# Swapping side chains on a nanobody against a HAD family hydrolase

The target is a HAD family hydrolase from Alphaproteobacteria: MTVSIALFDLGHVVLDWEPSRLYTKIFDDAAARDHFLGEICTMDWHTRHDAGASFAENATSLIAQHPQYEGEIRAWGTRWMEMFDGYVDGTAELIERLDARGVPLYALSNMPSDPWEEMLAHFEVLQRFRHVVISGDLKMVKPDPAIYRHALEAIGGPEPETVLFIDDRESNIAAADALGFATHHFTGAAGLEAALEAHGLL

The starting nanobody, numbered sequentially along its chain: EVQLVESGGGLVQPGGSLRLSCAASGGLSSLYSIGWFRQAPGKEREFVAAIRLRYGNTAYADSVKGRFTISADNSKNTAYLQMNSLKPEDTAVYYCAKQDFRGNLDWGQGTLVTVSS

Structure prediction before any mutation:
């Protein structure tokens, strides 16, 4: 089976996302910022968004526990876009090259559903994807096999071996590999370019 | 291609209400989402609200939450934005926007909402 379809992760593959980028603007003191991100707006709390919690629902429950941080907690959703510094170096150019060659492009992202349209409007390269599967819409997350099967259905039911799954997380790669996807563990655009060439996509 | 036609804009006093409509000529069933952005003079276009048609969930900008409600009627191929408790800060051109499953974001022509006494 020949690879003919690319399925991209978004965060840390296409988009340069870091919550500390926002909270460095909010907190003058780095220790206060690190405490807030380590103990209040934690990654465990944030992953509820990936699983389908809205920004508002998830903020409300956390604010009830930490009312002194209401503004900072709400900023996670209201200032979401400030967590980005554009694109990961080199990936957007590869996506444009793939699109110019007519390679079908799709994405599969663990992310909240709330900000999607705003992100799509801001990050124009995302419009090169024919479909983006968003975990927050489905209440399913990588590496659960169910979301990968949903992604295959959304692509039109190809054999998994014809799909190159590109992700920076080893656990997500392992789950895709177990389902028969071709895989590329992303560590940077140079490695991705080489993998795309080896598969004949570029 | 689905074409978008907005209507329902106008002049309203603070505290008033308006309902915007966005008719989608190719129907709603082929779309991932439909919603609104707005642009005030001299400002960047900003997200307002969207409804994800296959999944049924909605999203709102924090500035409009509790005051605006987005809905869709598949039988009329129309999305609606009910805007209550309007403020001068809500004055903008409101653009209907749609996304199909190809990832494209396409825009209507816009309808002006002016909130002024």
């Amino acid at each position: 089976m020949t690879v003919s379809i690319a399925l991209f992760d978004l965060g840390h593959v296409v988009l340069d996302w870091e919550p500390s980028r926002l909270y460095t603007k909010i907190f003058d003191d780095a220790a206060a910022r690190d405490h807030f991100l380590g103990e209040i707006c934690t990654m465990d709390w944030h992953t509820r968004h990936d699983a389908g919690a809205s920004f508002a629902e998830n903020a409300t429950s956390l604010i009830a526990q930490h009312p002194q941080y209401e503004g900072e907690i709400r900023a996670w959703g209201t200032r979401w876009m400030e967590m980005f510094d554009g694109y990961v170096d080199g990936t957007a150019e590869l996506i444009e090259r793939l699109d110019a060659r007519g390679v079908p492009l799709y994405a599969l992202s663990n992310m909240p559903s709330d900000p999607w349209e705003e992100m799509l409007a801001h990050f124009e390269v995302l419009q090169r994807f024919r479909h983006v599967v968003i975990s927050g819409d489905l209440k399913m997350v990588k590496p659960d096999p169910a979301i990968y099967r949903h992604a295959l259905e959304a692509i039109g039911g190809p054999e998994p071996e014809t799909v190159l799954f590109i992700d920076d997380r080893e656990s997500n790669i392992a789950a895709a590999d177990a389902l028969g996807f071709a895989t590329h563990h992303f560590t940077g655009a140079a490695g991705l370019e080489a993998a795309l060439e080896a598969h004949g996509l570029l | 291609e689905v074409q978008l036609v907005e209507s329902g804009g106008g002049l309203v006093q603070p505290g008033g209400s308006l309902r915007l409509s966005c008719a989608a000529s190719g129907g709603l069933s082929s779309l991932y989402s439909i919603g609104w952005f707005r642009q005030a003079p001299g400002k960047e276009r900003e997200f307002v609200a969207a409804i994800r048609l296959r999944y049924g969930n909605t999203a709102y900008a924090d500035s409009v939450k509790g005051r605006f409600t987005i809905s869709a009627d598949n039988s009329k191929n129309t999305a609606y934005l009910q805007m209550n408790s309007l403020k001068p800060e809500d004055t903008a051109v409101y653009y209907c926007a749609k996304q199909d499953f190809r990832g494209n974001l396409d825009w209507g022509q816009g309808t002006l909402v002016t909130v002024s006494s």

All structures and effects on binding here come from computation, not experiment.

1. The starting design is our first template, the best design so far. In its CDR3 loop, Gln99 hydrogen-bonds to the target's Trp116 and rests against Trp116 and Leu120, while Phe101 lies against the target's His131. Does swapping glutamine 99 to asparagine and phenylalanine 101 to leucine leave predicted affinity intact?

Result: No, predicted affinity drops sharply, and the variant cannot be placed reliably on the target. A shorter amide may fall short of Trp116, and leucine offers His131 no ring, but the two effects cannot be separated.

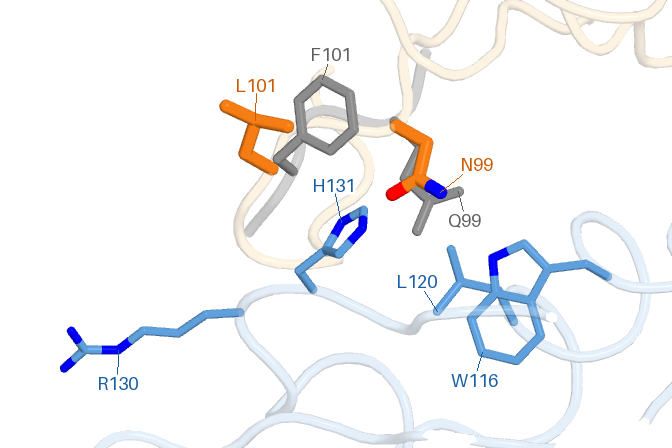
Glutamine 99 to asparagine and phenylalanine 101 to leucine, with old side chains in gray, new ones in orange and the target's Trp116, Leu120, Arg130 and His131 in blue. Each close-up shows one of several predicted models, with close polar atoms joined by dashes; a bond that most other predictions lack is treated as absent in the text.

2. Tyr55 in CDR2 sits against the target's Asp137 and Leu138, and Phe101 meets its His131. Does changing tyrosine 55 to histidine and phenylalanine 101 to glycine compromise modelled binding relative to the template?

Result: Yes, modelled binding is badly compromised, with no trustworthy pose. Histidine is smaller and more polar than tyrosine, and glycine has no side chain, so both sites probably lose packing surface.

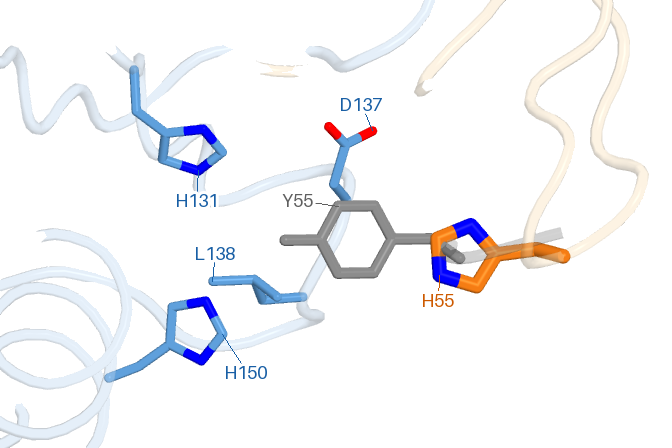
Tyrosine 55 to histidine, near the target's His131, Asp137, Leu138 and His150.

3. Besides Tyr55's contact with the target's Asp137 and Leu138, the binder has a backbone-to-backbone hydrogen bond from Arg102 in CDR3 to the target's Arg130. Does swapping tyrosine 55 to phenylalanine and arginine 102 to histidine improve or worsen predicted binding?

Result: It worsens the prediction. Both positions keep their contacts, and the binder's Leu105 even gains packing against the target's Gln127. The contacts do not explain this loss.

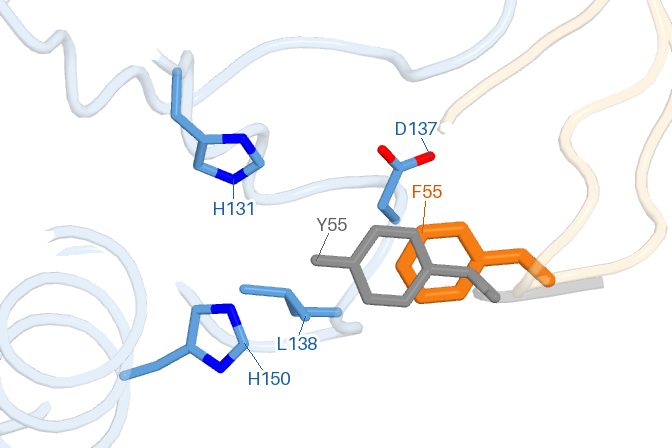
Tyrosine 55 to phenylalanine, with the target's His131, Asp137, Leu138 and His150.

4. Arg52 in CDR2 forms a salt bridge with the target's Glu117 and hydrogen-bonds to its Ser113 and the backbone of Ser113 and Asp114. In CDR3, Phe101 touches the target's His131 and Gly103 bonds backbone to backbone with its Arg130. Is the variant with arginine 52 to serine, phenylalanine 101 to tryptophan and glycine 103 to asparagine a predicted gain, loss or neutral?

Result: A large predicted loss, with no dependable binding mode. Serine has neither the charge nor the reach of arginine, and the bulkier CDR3 residues may crowd the target.

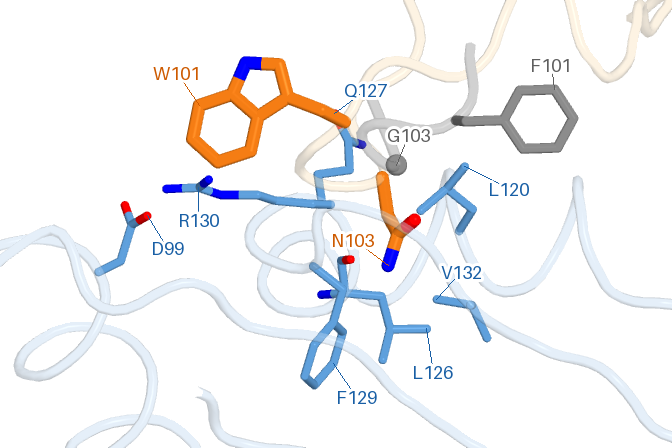
Phenylalanine 101 to tryptophan and glycine 103 to asparagine, overlaid on the template's pose near the target's Leu120, Gln127, Phe129 and Arg130.

5. Tyr32 in CDR1 leans on the target's Trp116 and hydrogen-bonds to its Asp137. In CDR2, Arg52 engages the target's Ser113, Asp114 and Glu117, and Asn57 bonds to its Ser113 and Asp137. Is changing tyrosine 32 to phenylalanine, arginine 52 to serine and asparagine 57 to glutamine expected to gain affinity?

Result: No, expected affinity falls steeply and the pose is uncertain. The salt bridge is again impossible, which makes Ser52 a suspect, though the other swaps disturb the same polar patch.

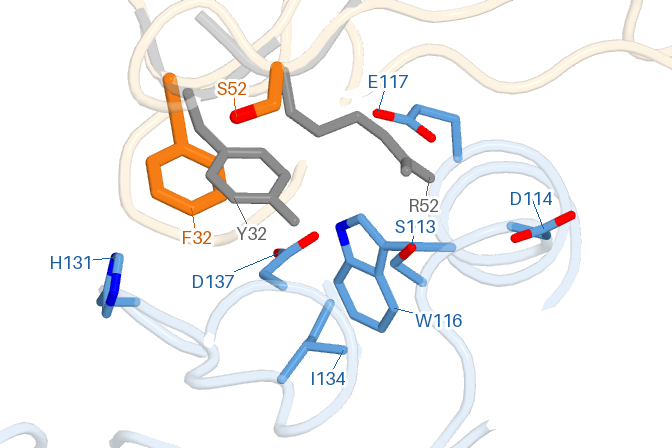
Tyrosine 32 to phenylalanine and arginine 52 to serine, overlaid on the template's pose by the target's Ser113, Trp116, Glu117 and Asp137.

6. Ala50 in CDR2 nestles against the target's Glu117, while Gly103 shares a backbone hydrogen bond with its Arg130. Does computed affinity survive swapping alanine 50 to glycine and glycine 103 to tyrosine?

Result: No, computed affinity drops a long way, and no convincing complex emerges. One swap removes a contacting methyl group. The other puts a large ring where the backbones approach closely, probably with little room for it.

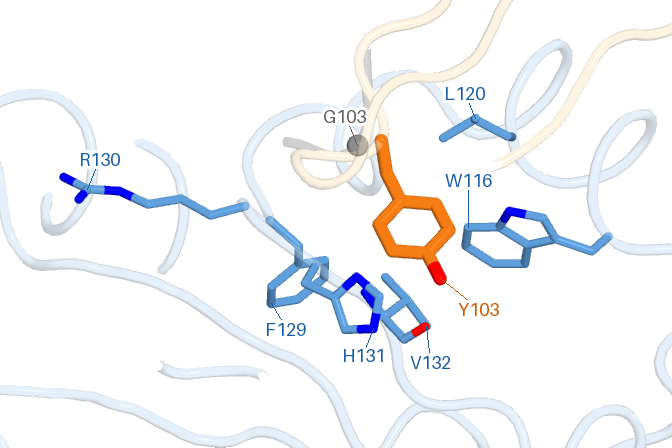
Glycine 103 to tyrosine, overlaid on the template's pose among the target's Trp116, Leu120, Phe129, Arg130 and Val132.

7. Ser33 in CDR1 hydrogen-bonds to the target's Glu117, and Asn104 in CDR3 only grazes its Gln127. Does changing serine 33 to glycine and asparagine 104 to aspartate compromise predicted binding?

Result: Yes, predicted binding suffers severely, leaving the binder's placement unresolved. Glycine lacks the hydroxyl to offer Glu117, and an added negative charge may suit this acidic target poorly.

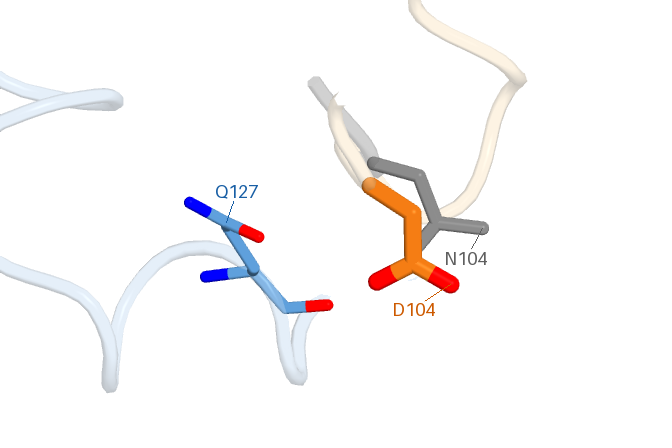
Asparagine 104 to aspartate, beside the target's Gln127.

8. Asn104 brushes the target's Gln127. Its neighbour Leu105 rests on the target's Leu120 and Ala121, with a backbone hydrogen bond to Gln127. Does swapping asparagine 104 to arginine and leucine 105 to methionine improve or worsen modelled binding?

Result: It improves modelled binding, and this variant becomes the template. Met105 keeps leucine's contacts and also reaches the target's Glu117, while Arg104 still only skims Gln127. The binder's Asn57 loses its bond to the target's Asp137. A longer nonpolar side chain or the extra positive charge could be responsible.

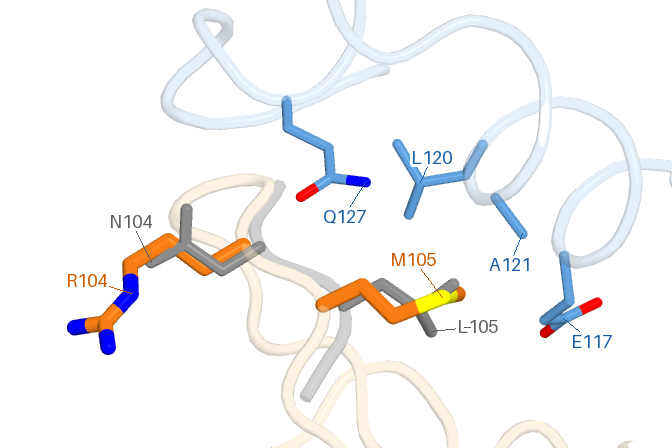
Leucine 105 to methionine and asparagine 104 to arginine, with the target's Glu117, Leu120, Ala121 and Gln127.

9. In this template, Tyr32 touches the target's Trp116 and Asp137 and hydrogen-bonds to the latter, while Asn57 bonds to the target's Ser113. Is tyrosine 32 to phenylalanine with asparagine 57 to arginine a computed gain, loss or neutral?

Result: A computed gain, and both swaps enter the template. Phe32 shifts to the target's His131. Arg57 lies against the target's Asp137 and hydrogen-bonds to the backbone of its Gly52 and Gly136. The binder's Arg52 adds a salt bridge to Asp137, and its Tyr55 a hydrogen bond to the target's His150. These new polar links may outweigh the backbone bonds that the binder's Phe101 and Arg102 lose with His131 and Arg130.

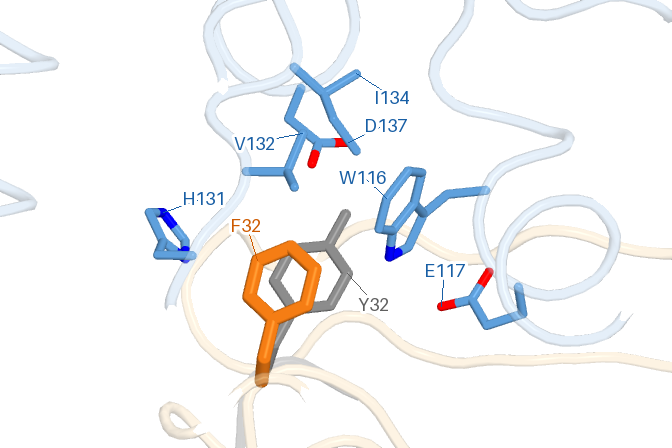
Tyrosine 32 to phenylalanine, near the target's Trp116, His131, Ile134 and Asp137.

10. Arg57 now meets the target's Gly52, Gly136 and Asp137, Gln99 its Trp116 and Leu120, and Met105 its Glu117, Leu120, Ala121 and Gln127. Does changing arginine 57 to aspartate, glutamine 99 to asparagine and methionine 105 to leucine raise predicted affinity?

Result: No, it greatly reduces predicted affinity, and no reliable pose remains. Asp57 would bring a like charge toward Asp137, and Asn99 may again be too short. Leucine, which the starting design accommodated, is a less likely culprit.

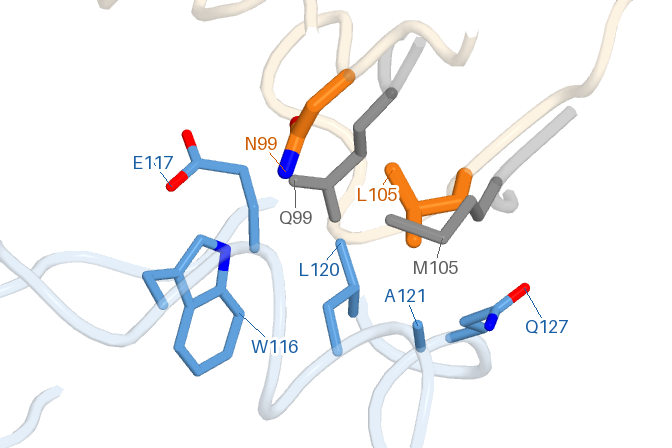
Methionine 105 to leucine and glutamine 99 to asparagine, with the target's Trp116, Glu117, Leu120, Ala121 and Gln127.

11. Tyr55 covers the target's Asp137 and Leu138 and bonds to its His150. Gly103 lightly touches the target's Leu120, Gln127, Phe129 and Arg130. Does swapping tyrosine 55 to leucine and glycine 103 to aspartate leave expected affinity intact?

Result: No, expected affinity plunges, and the docking is unclear. Leucine's side chain cannot hydrogen-bond, and aspartate may force bulk and charge into a tight, partly nonpolar spot.

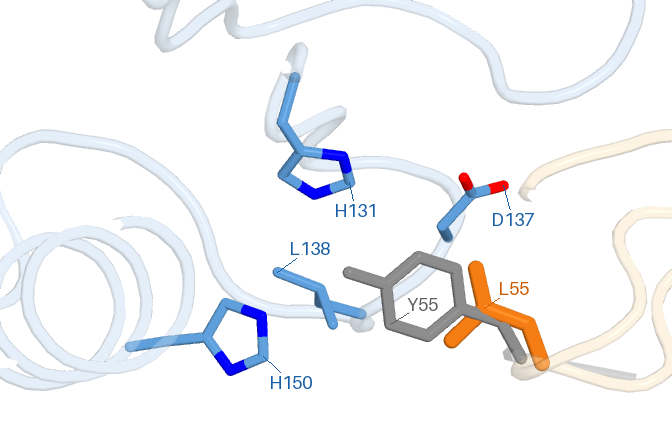
Tyrosine 55 to leucine, overlaid on the template's pose near the target's Asp137, Leu138 and His150.

12. Arg54 in CDR2 makes only glancing contact with the target's His131 and Ala154, as Arg104 does with its Gln127. Does changing arginine 54 to glutamine and arginine 104 to serine compromise computed binding?

Result: Yes, computed binding is much weaker. Gln54 finds no lasting partner, and Ser104 just grazes the target's Phe129. The binder's Arg57 and Arg102 gain hydrogen bonds to the target's Ser113 and Arg130, but its Phe37, Tyr55 and Trp107 lose contacts with Glu118, His150 and Ala121, respectively. The arginines may have helped through long-range attraction to an acidic target.

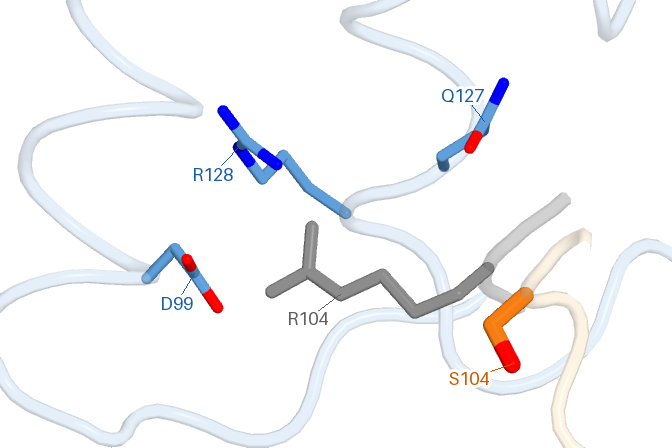
Arginine 104 to serine, near the target's Asp99, Gln127 and Arg128.

13. Phe32 lies against the target's His131, and Ala50 against its Glu117. Does swapping phenylalanine 32 to histidine and alanine 50 to tryptophan improve or worsen predicted binding?

Result: It worsens the prediction greatly, with no credible pose. Tryptophan probably overfills a space that suits alanine, although the more polar ring at 32 may contribute.

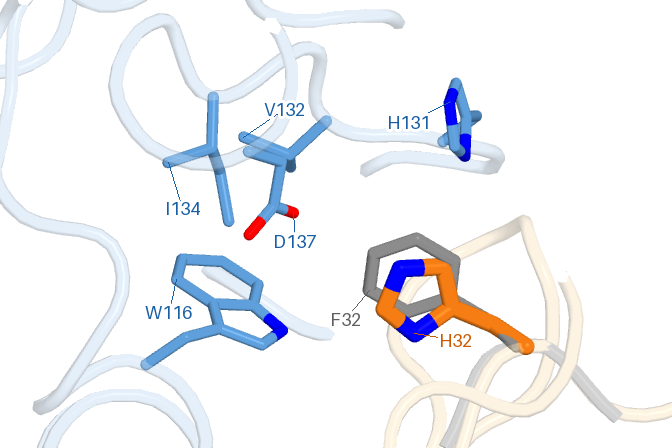
Phenylalanine 32 to histidine, overlaid on the template's pose by the target's Trp116, His131 and Asp137.

14. Gly103 skims the target's Leu120, Gln127, Phe129 and Arg130, and Arg104 skims its Gln127. Is glycine 103 to isoleucine with arginine 104 to lysine a modelled gain, loss or neutral?

Result: A large modelled loss, without a settled binding mode. Lysine preserves the charge, so suspicion falls on branched isoleucine, which may not fit the space or the loop shape that glycine allows.

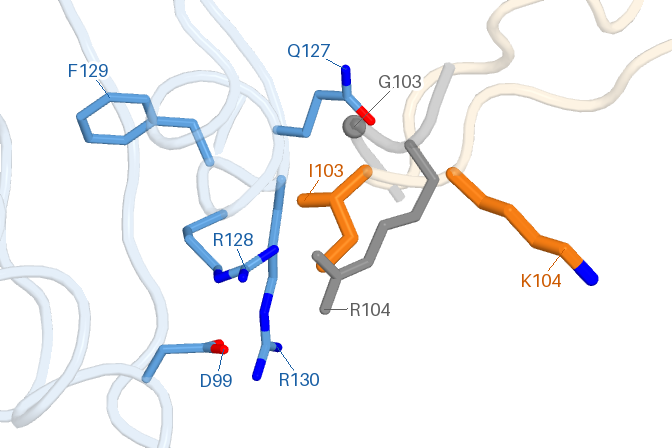
Glycine 103 to isoleucine and arginine 104 to lysine, near the target's Gln127, Arg128, Phe129 and Arg130.

15. Arg102 is in faint contact with the target's Gln127, Phe129 and Arg130. Met105 sits on the target's Glu117, Leu120 and Ala121 and bonds through its backbone to Gln127. Is changing arginine 102 to isoleucine and methionine 105 to glutamate predicted to gain affinity?

Result: No, predicted affinity is far lower, and the complex is poorly defined. Glutamate would place a negative charge on a nonpolar patch beside Glu117. Isoleucine's share of the loss is unknown.

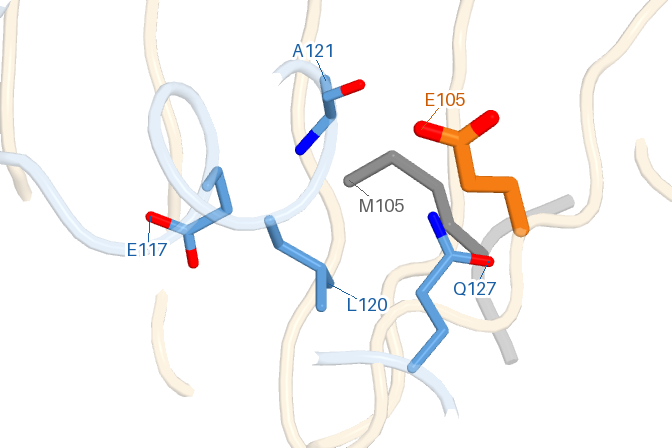
Methionine 105 to glutamate, overlaid on the template's pose with the target's Glu117, Leu120, Ala121 and Gln127.

16. Phe32 touches the target's His131, Arg102 brushes its Gln127, Phe129 and Arg130, and Met105 meets its Glu117, Leu120, Ala121 and Gln127. Does swapping phenylalanine 32 to tyrosine, arginine 102 to proline and methionine 105 to leucine leave computed affinity intact?

Result: Computed affinity actually increases, and all three swaps are kept. Tyr32 recovers the target's Trp116 and the hydrogen bond to Asp137, and Leu105 settles on Leu120 and Gln127. Pro102 tucks against the target's Trp116, Val132 and Ile134 and bonds backbone to backbone with Val132. The binder's Arg52 trades its Asp137 salt bridge for closer contact with the target's Asp114 and Glu117, while its Ser33 and Phe37 lose packing against Glu117 and Glu118. Proline may stiffen the loop while filling a nonpolar patch, but it was not tried alone.

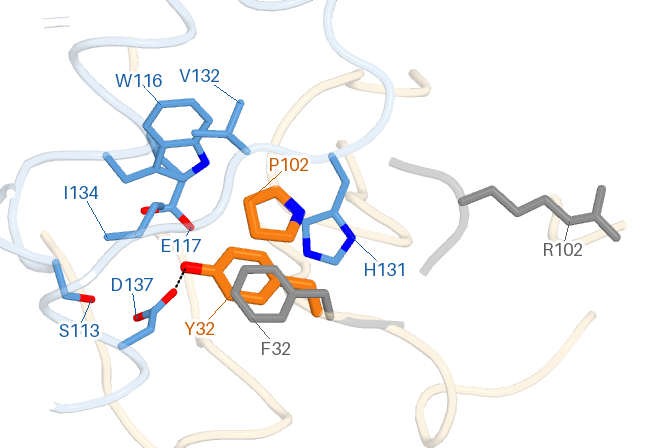
Arginine 102 to proline and phenylalanine 32 to tyrosine, with old and new binders superimposed near the target's Trp116, Val132, Ile134 and Asp137.

Variant 16 is the best design overall, with a confidently modelled interface and far better predicted binding than the start. Its net changes are asparagine 57 to arginine, arginine 102 to proline and asparagine 104 to arginine.

Its sequence: EVQLVESGGGLVQPGGSLRLSCAASGGLSSLYSIGWFRQAPGKEREFVAAIRLRYGRTAYADSVKGRFTISADNSKNTAYLQMNSLKPEDTAVYYCAKQDFPGRLDWGQGTLVTVSS

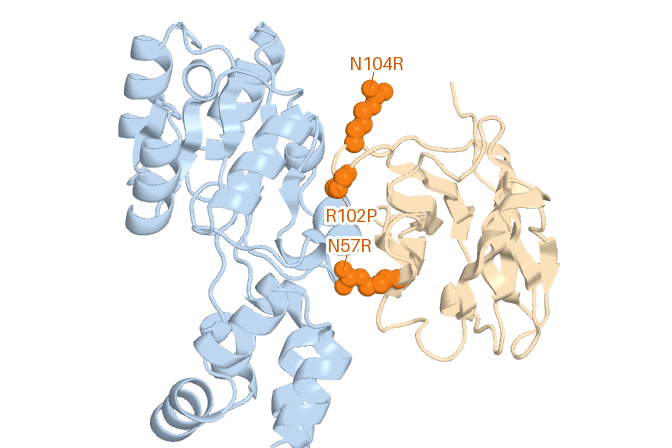
The whole final complex, with the target in pale blue, the binder in pale orange and side chains that differ from the start as orange spheres.

So what does this target want? Every variant combined swaps, so preferences at single positions are inferences. Around the target's Ser113, Asp114, Glu117 and Asp137, the predictions favor positive charge and hydrogen-bond donors. The binder's Arg52 supplies the salt bridge, Ser33 a hydroxyl, and Ala50 a small side chain beside Glu117. Tyr32 and Tyr55 set aromatic rings against Asp137, though phenylalanine can also serve at 32.

Across the target's Trp116, Leu120, Val132 and Ile134, the predictions favor close, mostly nonpolar packing from CDR3: proline at 102, leucine or methionine at 105, and a full-length glutamine at 99 to bond with Trp116. The binder's Phe101 covers the target's His131, and its framework residues Phe37, Phe47 and Asp62 add contacts with Ala121, Glu117 and Glu118, and Thr78, respectively. Arginines at binder positions 54, 57 and 104 also accompany the best predictions, perhaps through charge, since none holds a firm contact in the final model.

The predictions argue against adding acidic residues at 57 or 103 to 105, shortening Arg52 or Gln99, replacing Tyr55 or Phe101, putting bulk at 50, and giving Gly103 a side chain.